# An antibody Fv against a YcfA-like protein

The target, a YcfA-like protein: MTAQKIFRDLGWTKTNESQCSIIYEKGFRTISFLRNSNDLNIVDSSGHIDMECLKAILQQCKELGWIDN

The starting Fv: VH: QVQLVQSGAEVKKPGSSVKVSCKASGGYSRHPAYHWVRQAPGQGLEWMGEILQKFGATDYNQRFKGRVTITADESTSTAYMELSSLRSEDTAVYYCARIEALGEAVVITIWGQGTLVTVSS VL: DIVMTQTPLSLSVTPGQPASISCRSSQSLVDRDGDERLHWYLQKPGQSPQLLIYEASNRFSGVPDRFSGSGSGTDFTLKISRVEAEDVGVYYCMQTSESPNTFGQGTKLEIK

Backbone model:
């Protein structure tokens, strides 16, 4: 199951995708995968990442080659 | 509704540089990304590069070999494209463009009016 | 770089008749989710390009339903069911599957 499908099933919308970045948004929350620096930025007022969201993040990192399968 | 307004036409000498501005007005975007595309007279469209404003992340067409620099200023909602070491074949209309999310797709939808840059020998 | 090849490069159509423009890519444009990273733009005389079709077959908001897109993989088609005078201009396909983004050469549509 692709990262995009997992994020979509959790109610996130992909708002940017290019060789620079992939960005998902849900309400005011943002998860940005920064391809130039191989890291990510998370904006979330609650300070919590639930396990389903973490699985989506992990899958995206695998697709980007940042993490081994 | 977002509008992109570009700086005016320029006439440049070979070997010089040009910097074209692209100001966004109207509409809100949390993470705007800008593209630059040029069109030589009577010719097709050529993609030059892109920038993600918030993080300053760029991707360039290697065809320009480091002659193009794209920047953005969040405080003024303005993107810039600078092309150095100008030659006569750089004479073109330079367009800025911006993406939008359309459902699950992210696509260039908004274009500036274009800026004619003429490089005269 | 992905090479995008459009045919024909020029098209002259009697008003009310259909038109068909082909775009072929040098490699598949399908992404991991099965979406085609191929878009169609129209540049009317003296104007900036405008989006017509995104991801091969989706009409952009405000585009008349006489425009349709189809195709997958490496072969894509833009069709106009009945050409009108305001449809004149140059049509471009563009791929966003890999950097650099590339356009076809353009197809100039004229009225007979």
């Amino acid at each position: 199951m692709t990262a995009q499908k997992i994020f979509r099933d959790l109610g996130w919308t992909k708002t940017n995708e290019s060789q620079c970045s992939i960005i998902y948004e849900k309400g005011f929350r943002t998860i940005s995968f920064l391809r130039n620096s191989n890291d990510l930025n998370i904006v979330d007022s609650s300070g919590h990442i639930d396990m389903e969201c973490l699985k989506a993040i992990l899958q995206q990192c695998k697709e980007l080659g940042w993490i081994d399968n | 509704q977002v509008q992109l307004v570009q700086s005016g036409a320029e006439v440049k000498k070979p070997g010089s540089s040009v910097k074209v501005s692209c100001k966004a007005s109207g509409g809100y975007s949390r993470h705007p990304a800008y593209h630059w595309v040029r069109q030589a007279p009577g010719q097709g469209l050529e993609w030059m590069g892109e920038i993600l404003q918030k993080f300053g992340a760029t991707d360039y067409n290697q065809r320009f070999k480091g002659r193009v620099t794209i920047t953005a200023d969040e405080s003024t909602s303005t993107a810039y494209m600078e092309l150095s070491s100008l030659r006569s074949e750089d004479t073109a209309v330079y367009y800025c463009a911006r993406i939008e999310a359309l459902g699950e797709a992210v696509v260039i939808t908004i274009w500036g009016q274009g800026t004619l840059v003429t490089v005269s020998s | 770089d992905i090479v995008m090849t459009q045919t024909p490069l020029s098209l002259s159509v009697t008003p009310g008749q259909p038109a068909s423009i082909s775009c072929r890519s040098s490699q598949s444009l399908v992404d991991r989710d099965g979406d085609e990273r191929l878009h169609w733009y129209l540049q009317k005389p003296g104007q900036s390009p405008q989006l017509l079709i995104y991801e091969a077959s989706n009409r952009f908001s405000g585009v008349p339903d006489r425009f349709s897109g189809s195709g997958s993989g490496t072969d894509f088609t833009l069709k106009i069911s009945r050409v009108e005078a305001e449809d004149v201009g140059v049509y471009y396909c563009m791929q966003t599957s890999e950097s650099p983004n590339t356009f076809g050469q353009g197809t100039k549509l004229e009225i007979k």

The site centres on target strands carrying K14, N16, E17, S18, I23, E25, T30 and L34, with loop residues T2, Q19 and C20 and helix residues Q4, R8 and E63. Binder residues are marked VH or VL and numbered sequentially along each chain. All structures and changes in binding described here are computed, not measured. Each mutant is made from the baseline, the best design so far, and compared with it.

(1) Upon replacement of R to T at VL position 32 and D to A at VL position 33, the complex is predicted to form less readily. In the baseline, VL R32 lies against target E63, while VL D33 hydrogen-bonds to target T2 and touches Q4. Alanine cannot make that side-chain bond, a possible cause, but the mutant has no reliable pose to inspect.

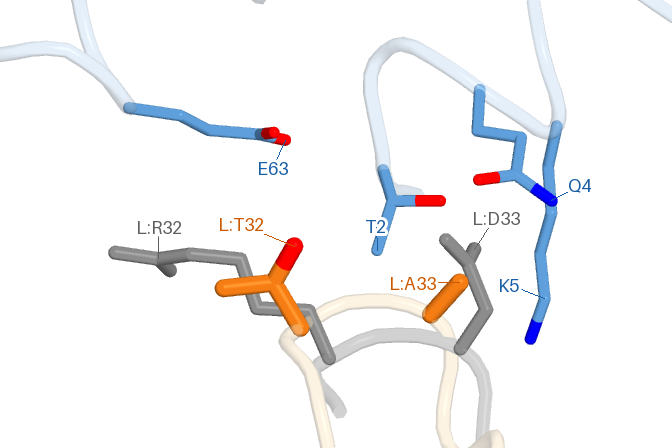
R to T at VL position 32 and D to A at VL position 33, with old side chains gray, new ones orange and target T2, Q4, K5 and E63 blue. The close-ups each come from a single predicted structure, whose polar contacts are dashed; the text follows the consensus of the predictions, so the two can differ.

(2) Due to H to F at VH position 31 and R to I at VL position 32, the modelled interaction is reinforced. VH F31 keeps the histidine's contacts with target I23 and T30, adds E25 and makes a backbone hydrogen bond to N16. VL I32 retains target E63 and also reaches T2. Broader nonpolar packing at either position may explain the gain, and both replacements enter the baseline.

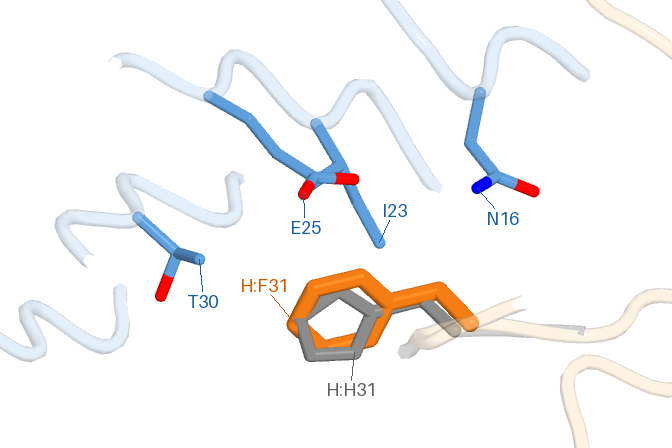
H to F at VH position 31, with target N16, I23, E25 and T30.

(3) F to L at VH position 55 and D to G at VL position 33: a much worse predicted binder. The mutant cannot be placed with confidence. Leucine may cover target S32, L34 and N41 less fully than the flat ring does, and glycine has no side chain to bond to target T2.

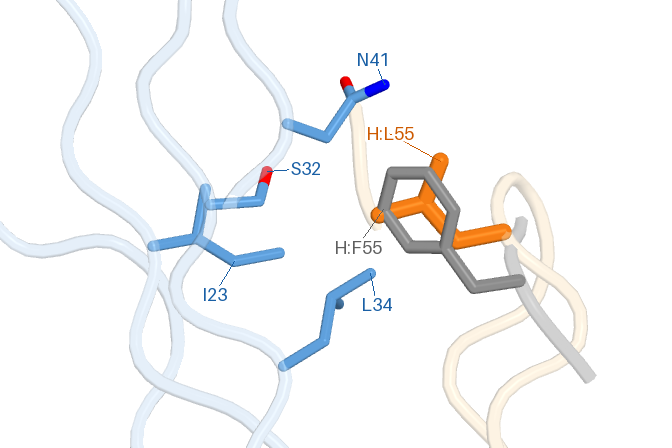
F to L at VH position 55, beside target I23, S32, L34 and N41.

(4) According to the prediction, D to Y at VL position 33 and E to Q at VL position 98 make the binder far worse at holding the target. No dependable pose emerges. VL E98 only grazes target Q19 in the baseline, so suspicion falls on the tyrosine, which may be too bulky beside target T2 and Q4.

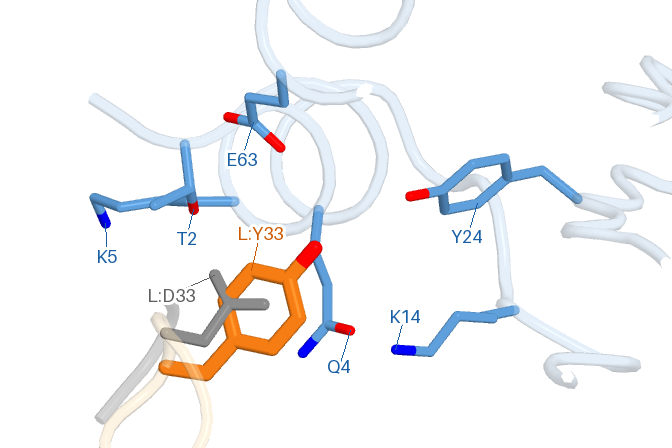
D to Y at VL position 33, near target T2, Q4, K14 and E63.

(5) Upon replacement of R to N at VH position 30 and A to T at VH position 101, the complex is expected to form about as readily. VH N30 trades a salt bridge to target E25 for a hydrogen bond and loses bonds to the target's G27 and F28 backbone. VH T101 bonds to the backbone of target K14, which alanine scarcely reaches. Loss and gain may cancel, and the baseline stands.

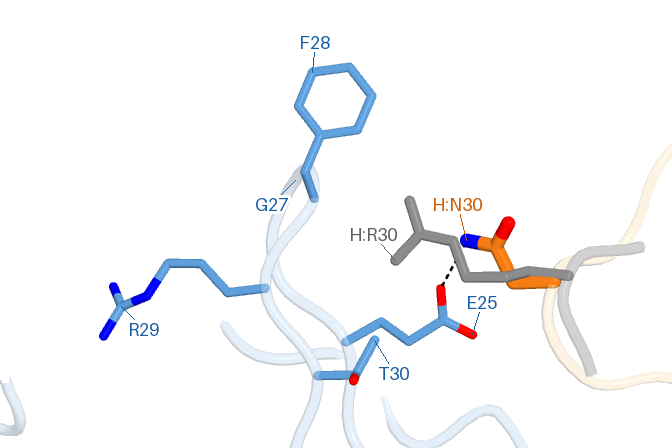
R to N at VH position 30, with target E25, G27, F28 and T30.

(6) Due to V to I at VH position 106 and S to L at VL position 99, the computed interaction is severely undermined. In the baseline, VH V106 rests along target K14 through E17, and VL S99 against target Q19. Either spot may lack room for a larger side chain, though the mutant's placement is too uncertain to show this.

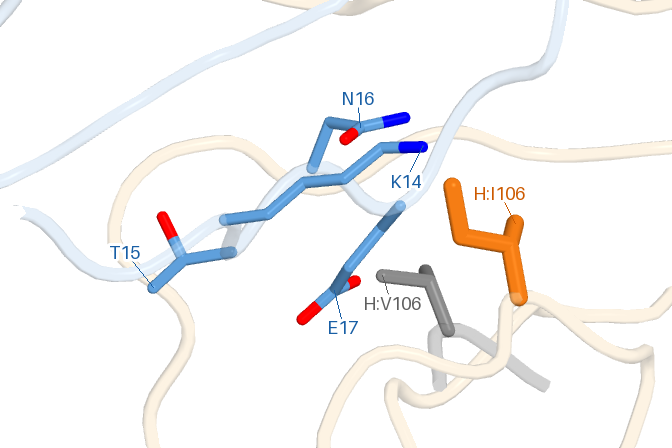
V to I at VH position 106, with target K14, T15, N16 and E17.

(7) R to K at VH position 30 and E to D at VH position 104: essentially no change in predicted binding. VH K30 keeps only the contact with target T30. VH D104 preserves the salt bridge to target R8 but touches Q4 without the former hydrogen bond, and VH V106 loses target T15. These lost contacts appear dispensable, but neither replacement is kept.

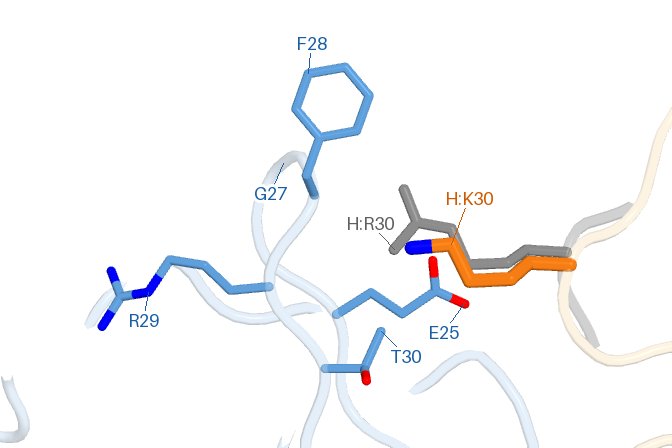
R to K at VH position 30, near target E25, F28 and T30.

(8) According to the prediction, V to R at VH position 106 and R to N at VL position 37 greatly weaken the binder's hold. No trustworthy pose results. Arginine at VH 106 would bring bulk and positive charge near target K14, while asparagine gives up the VL R37 salt bridge to target E17. Either could be responsible.

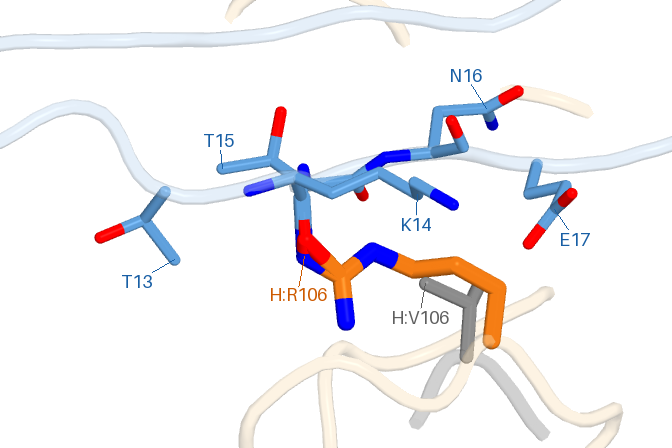
V to R at VH position 106, with target T13 through E17.

(9) Upon replacement of R to E at VH position 30 and E to R at VH position 50, the complex is predicted to form far less readily. Its geometry is unresolved. The first charge reversal would face target E25 with another acid, and the second probably disrupts the VH E50 hydrogen bond to target S18 and its packing against C20.

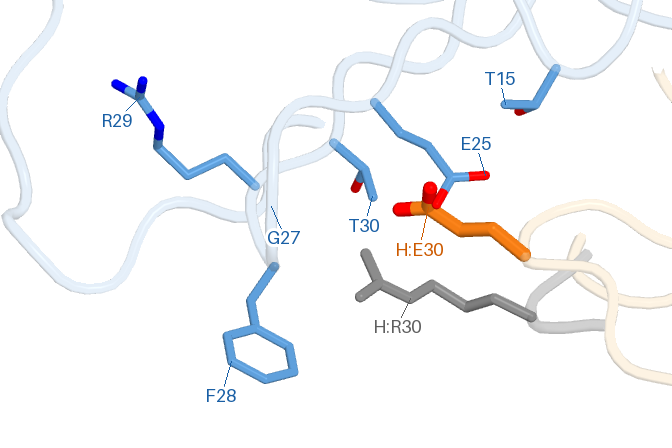
R to E at VH position 30, laid onto the earlier design's pose, with target E25, F28 and T30.

(10) Due to S to K at VH position 29 and I to L at VH position 99, the modelled interaction is strengthened. VH K29 brushes target T15, where serine has no steady partner, and VH L99 exchanges packing against target N16 for glancing contact with N16 and E17. These contacts do not explain the gain. Both replacements are carried forward.

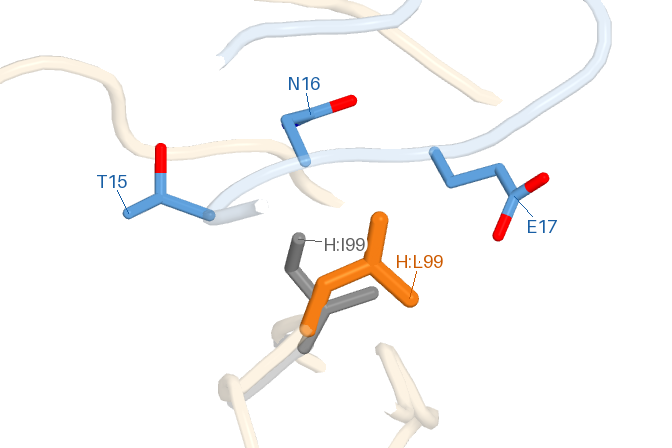
I to L at VH position 99, beside target T15, N16 and E17.

(11) F to L at VH position 31 and F to S at VH position 55: a far worse binder in the prediction. The mutant finds no convincing pose. One ring covers target I23, E25 and T30 in the baseline and the other target S32, L34 and N41, so lost packing is a likely cause, although the two shares cannot be separated.

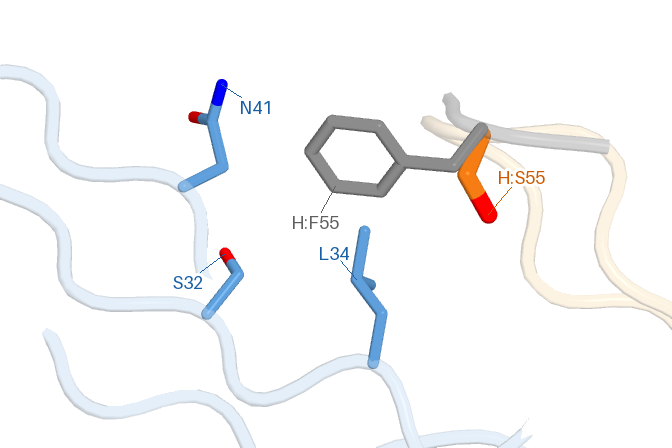
F to S at VH position 55, laid onto the earlier design's pose, with target S32, L34 and N41.

(12) According to the prediction, K to L at VH position 29 and A to L at VH position 57 make the binder worse at holding the target. VH L29 loses the faint contact with target T15, while VH L57 keeps target C20 and adds L34. The contacts offer no clear reason, and added packing evidently does not guarantee improvement.

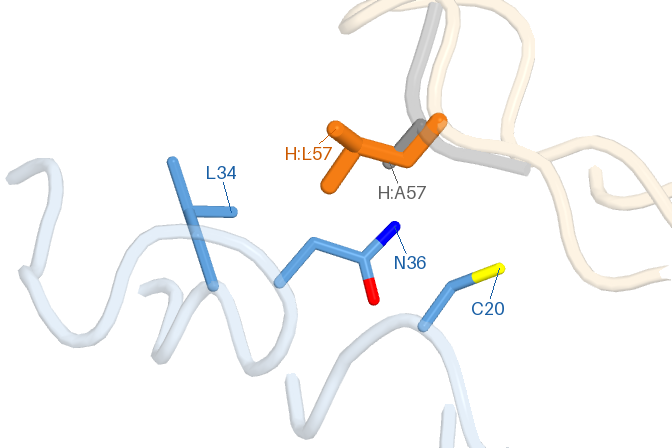
A to L at VH position 57, with target C20, L34 and N36.

(13) Upon replacement of I to V at VL position 32 and R to G at VL position 37, the modelled complex forms less readily. The shorter VL V32 hardly reaches target T2 and E63. VL G37 removes a like charge near target K14, but also the salt bridge to E17. The losses seem to outweigh that relief.

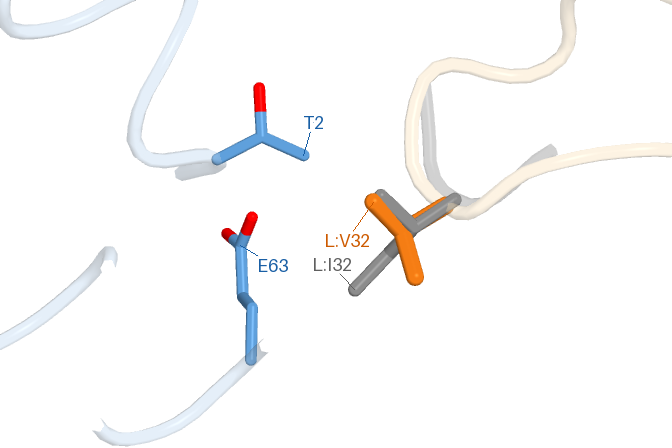
I to V at VL position 32, with target T2 and E63.

(14) Due to A to F at VH position 33 and R to H at VL position 37, the predicted interaction is undermined. VH F33 meets target N16, S18 and C20, where alanine only skims N16. VL H37 loses the salt bridge to target E17, and the acidic VL D31 now lies near that glutamate. Poorer charge pairing, or a ring against polar groups, may be the cost.

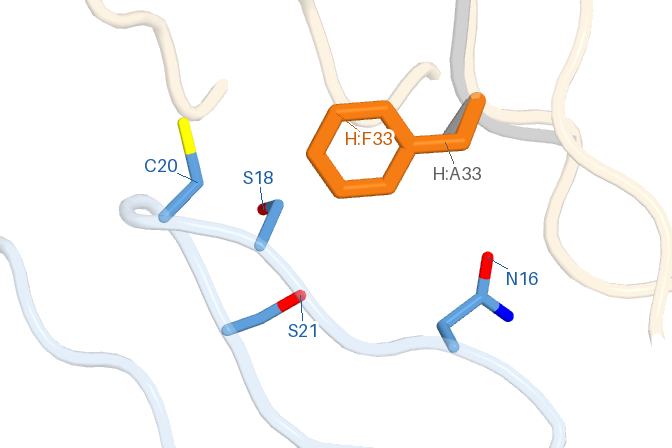
A to F at VH position 33, with target N16, S18, C20 and S21.

(15) A to E at VH position 33 and D to N at VL position 33: a much better predicted binder. VH E33 hydrogen-bonds to target N16 and S18, as alanine's methyl group cannot. VL N33, whose amide both donates and accepts, keeps the bond to target T2 and adds one to Q4. VH E50 also gains a bond to the target's Q19 backbone, and VH A101 settles against target T15. This richer polar network plausibly explains the gain, and both replacements join the baseline.

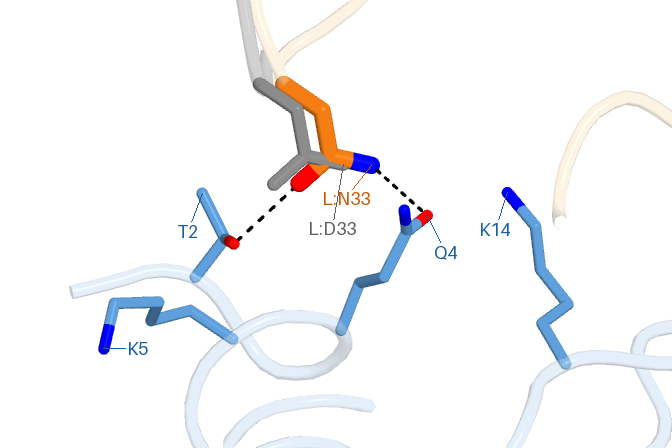
D to N at VL position 33, with target T2, Q4, K5 and K14.

(16) According to the prediction, D to R at VH position 59 and N to D at VL position 101 leave the binder's hold about the same. VH R59 keeps a hydrogen bond to target N36 and adds bonds to the target's Q19 and R35 backbone. However, VL D101 and VH E50 lose their bonds to target Q19, and VL I32 loses target T2. The exchange appears even, and the baseline is retained.

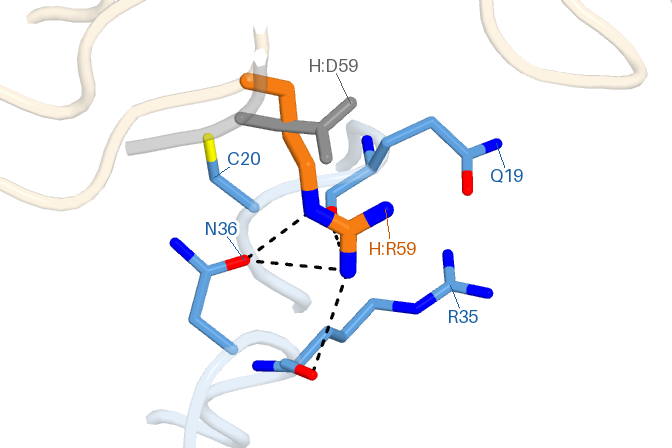
D to R at VH position 59, with target Q19, C20, R35 and N36.

The best design overall is mutant 15, predicted to bind far better than the start, with a confidently modelled interface. It carries VH K29, F31, E33 and L99, and VL I32 and N33.

Its sequence: VH: QVQLVQSGAEVKKPGSSVKVSCKASGGYKRFPEYHWVRQAPGQGLEWMGEILQKFGATDYNQRFKGRVTITADESTSTAYMELSSLRSEDTAVYYCARLEALGEAVVITIWGQGTLVTVSS VL: DIVMTQTPLSLSVTPGQPASISCRSSQSLVDINGDERLHWYLQKPGQSPQLLIYEASNRFSGVPDRFSGSGSGTDFTLKISRVEAEDVGVYYCMQTSESPNTFGQGTKLEIK

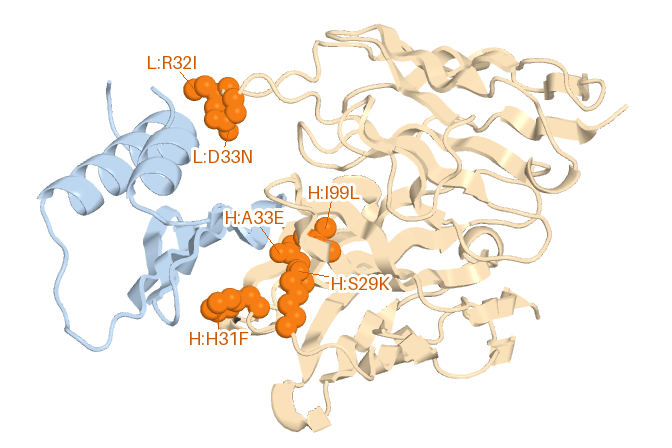
The final complex, with the target pale blue, the binder pale orange and side chains that differ from the start as orange spheres.

Because the replacements come in pairs, preferences at single positions are inferences. The predictions favor aromatic rings at VH 31, over target I23 and T30, and at VH 55, over target S32 and L34. They favor glutamates at VH 33 and 50 to hydrogen-bond with target N16, S18 and Q19, and isoleucine at VL 32 with asparagine at VL 33 beside the target's N terminus. Arginine at VL 37 pairs with target E17, and an acid at VH 104 with target R8. Lysine at VH 29 with leucine at VH 99 is favored for no evident structural reason, while VH 30 tolerates arginine, lysine or asparagine.

The predictions argue against giving up the rings or VL R37, enlarging VH V106 and VL S99, reversing the charges at VH 30 and 50 together, and placing a tiny or bulky residue at VL 33.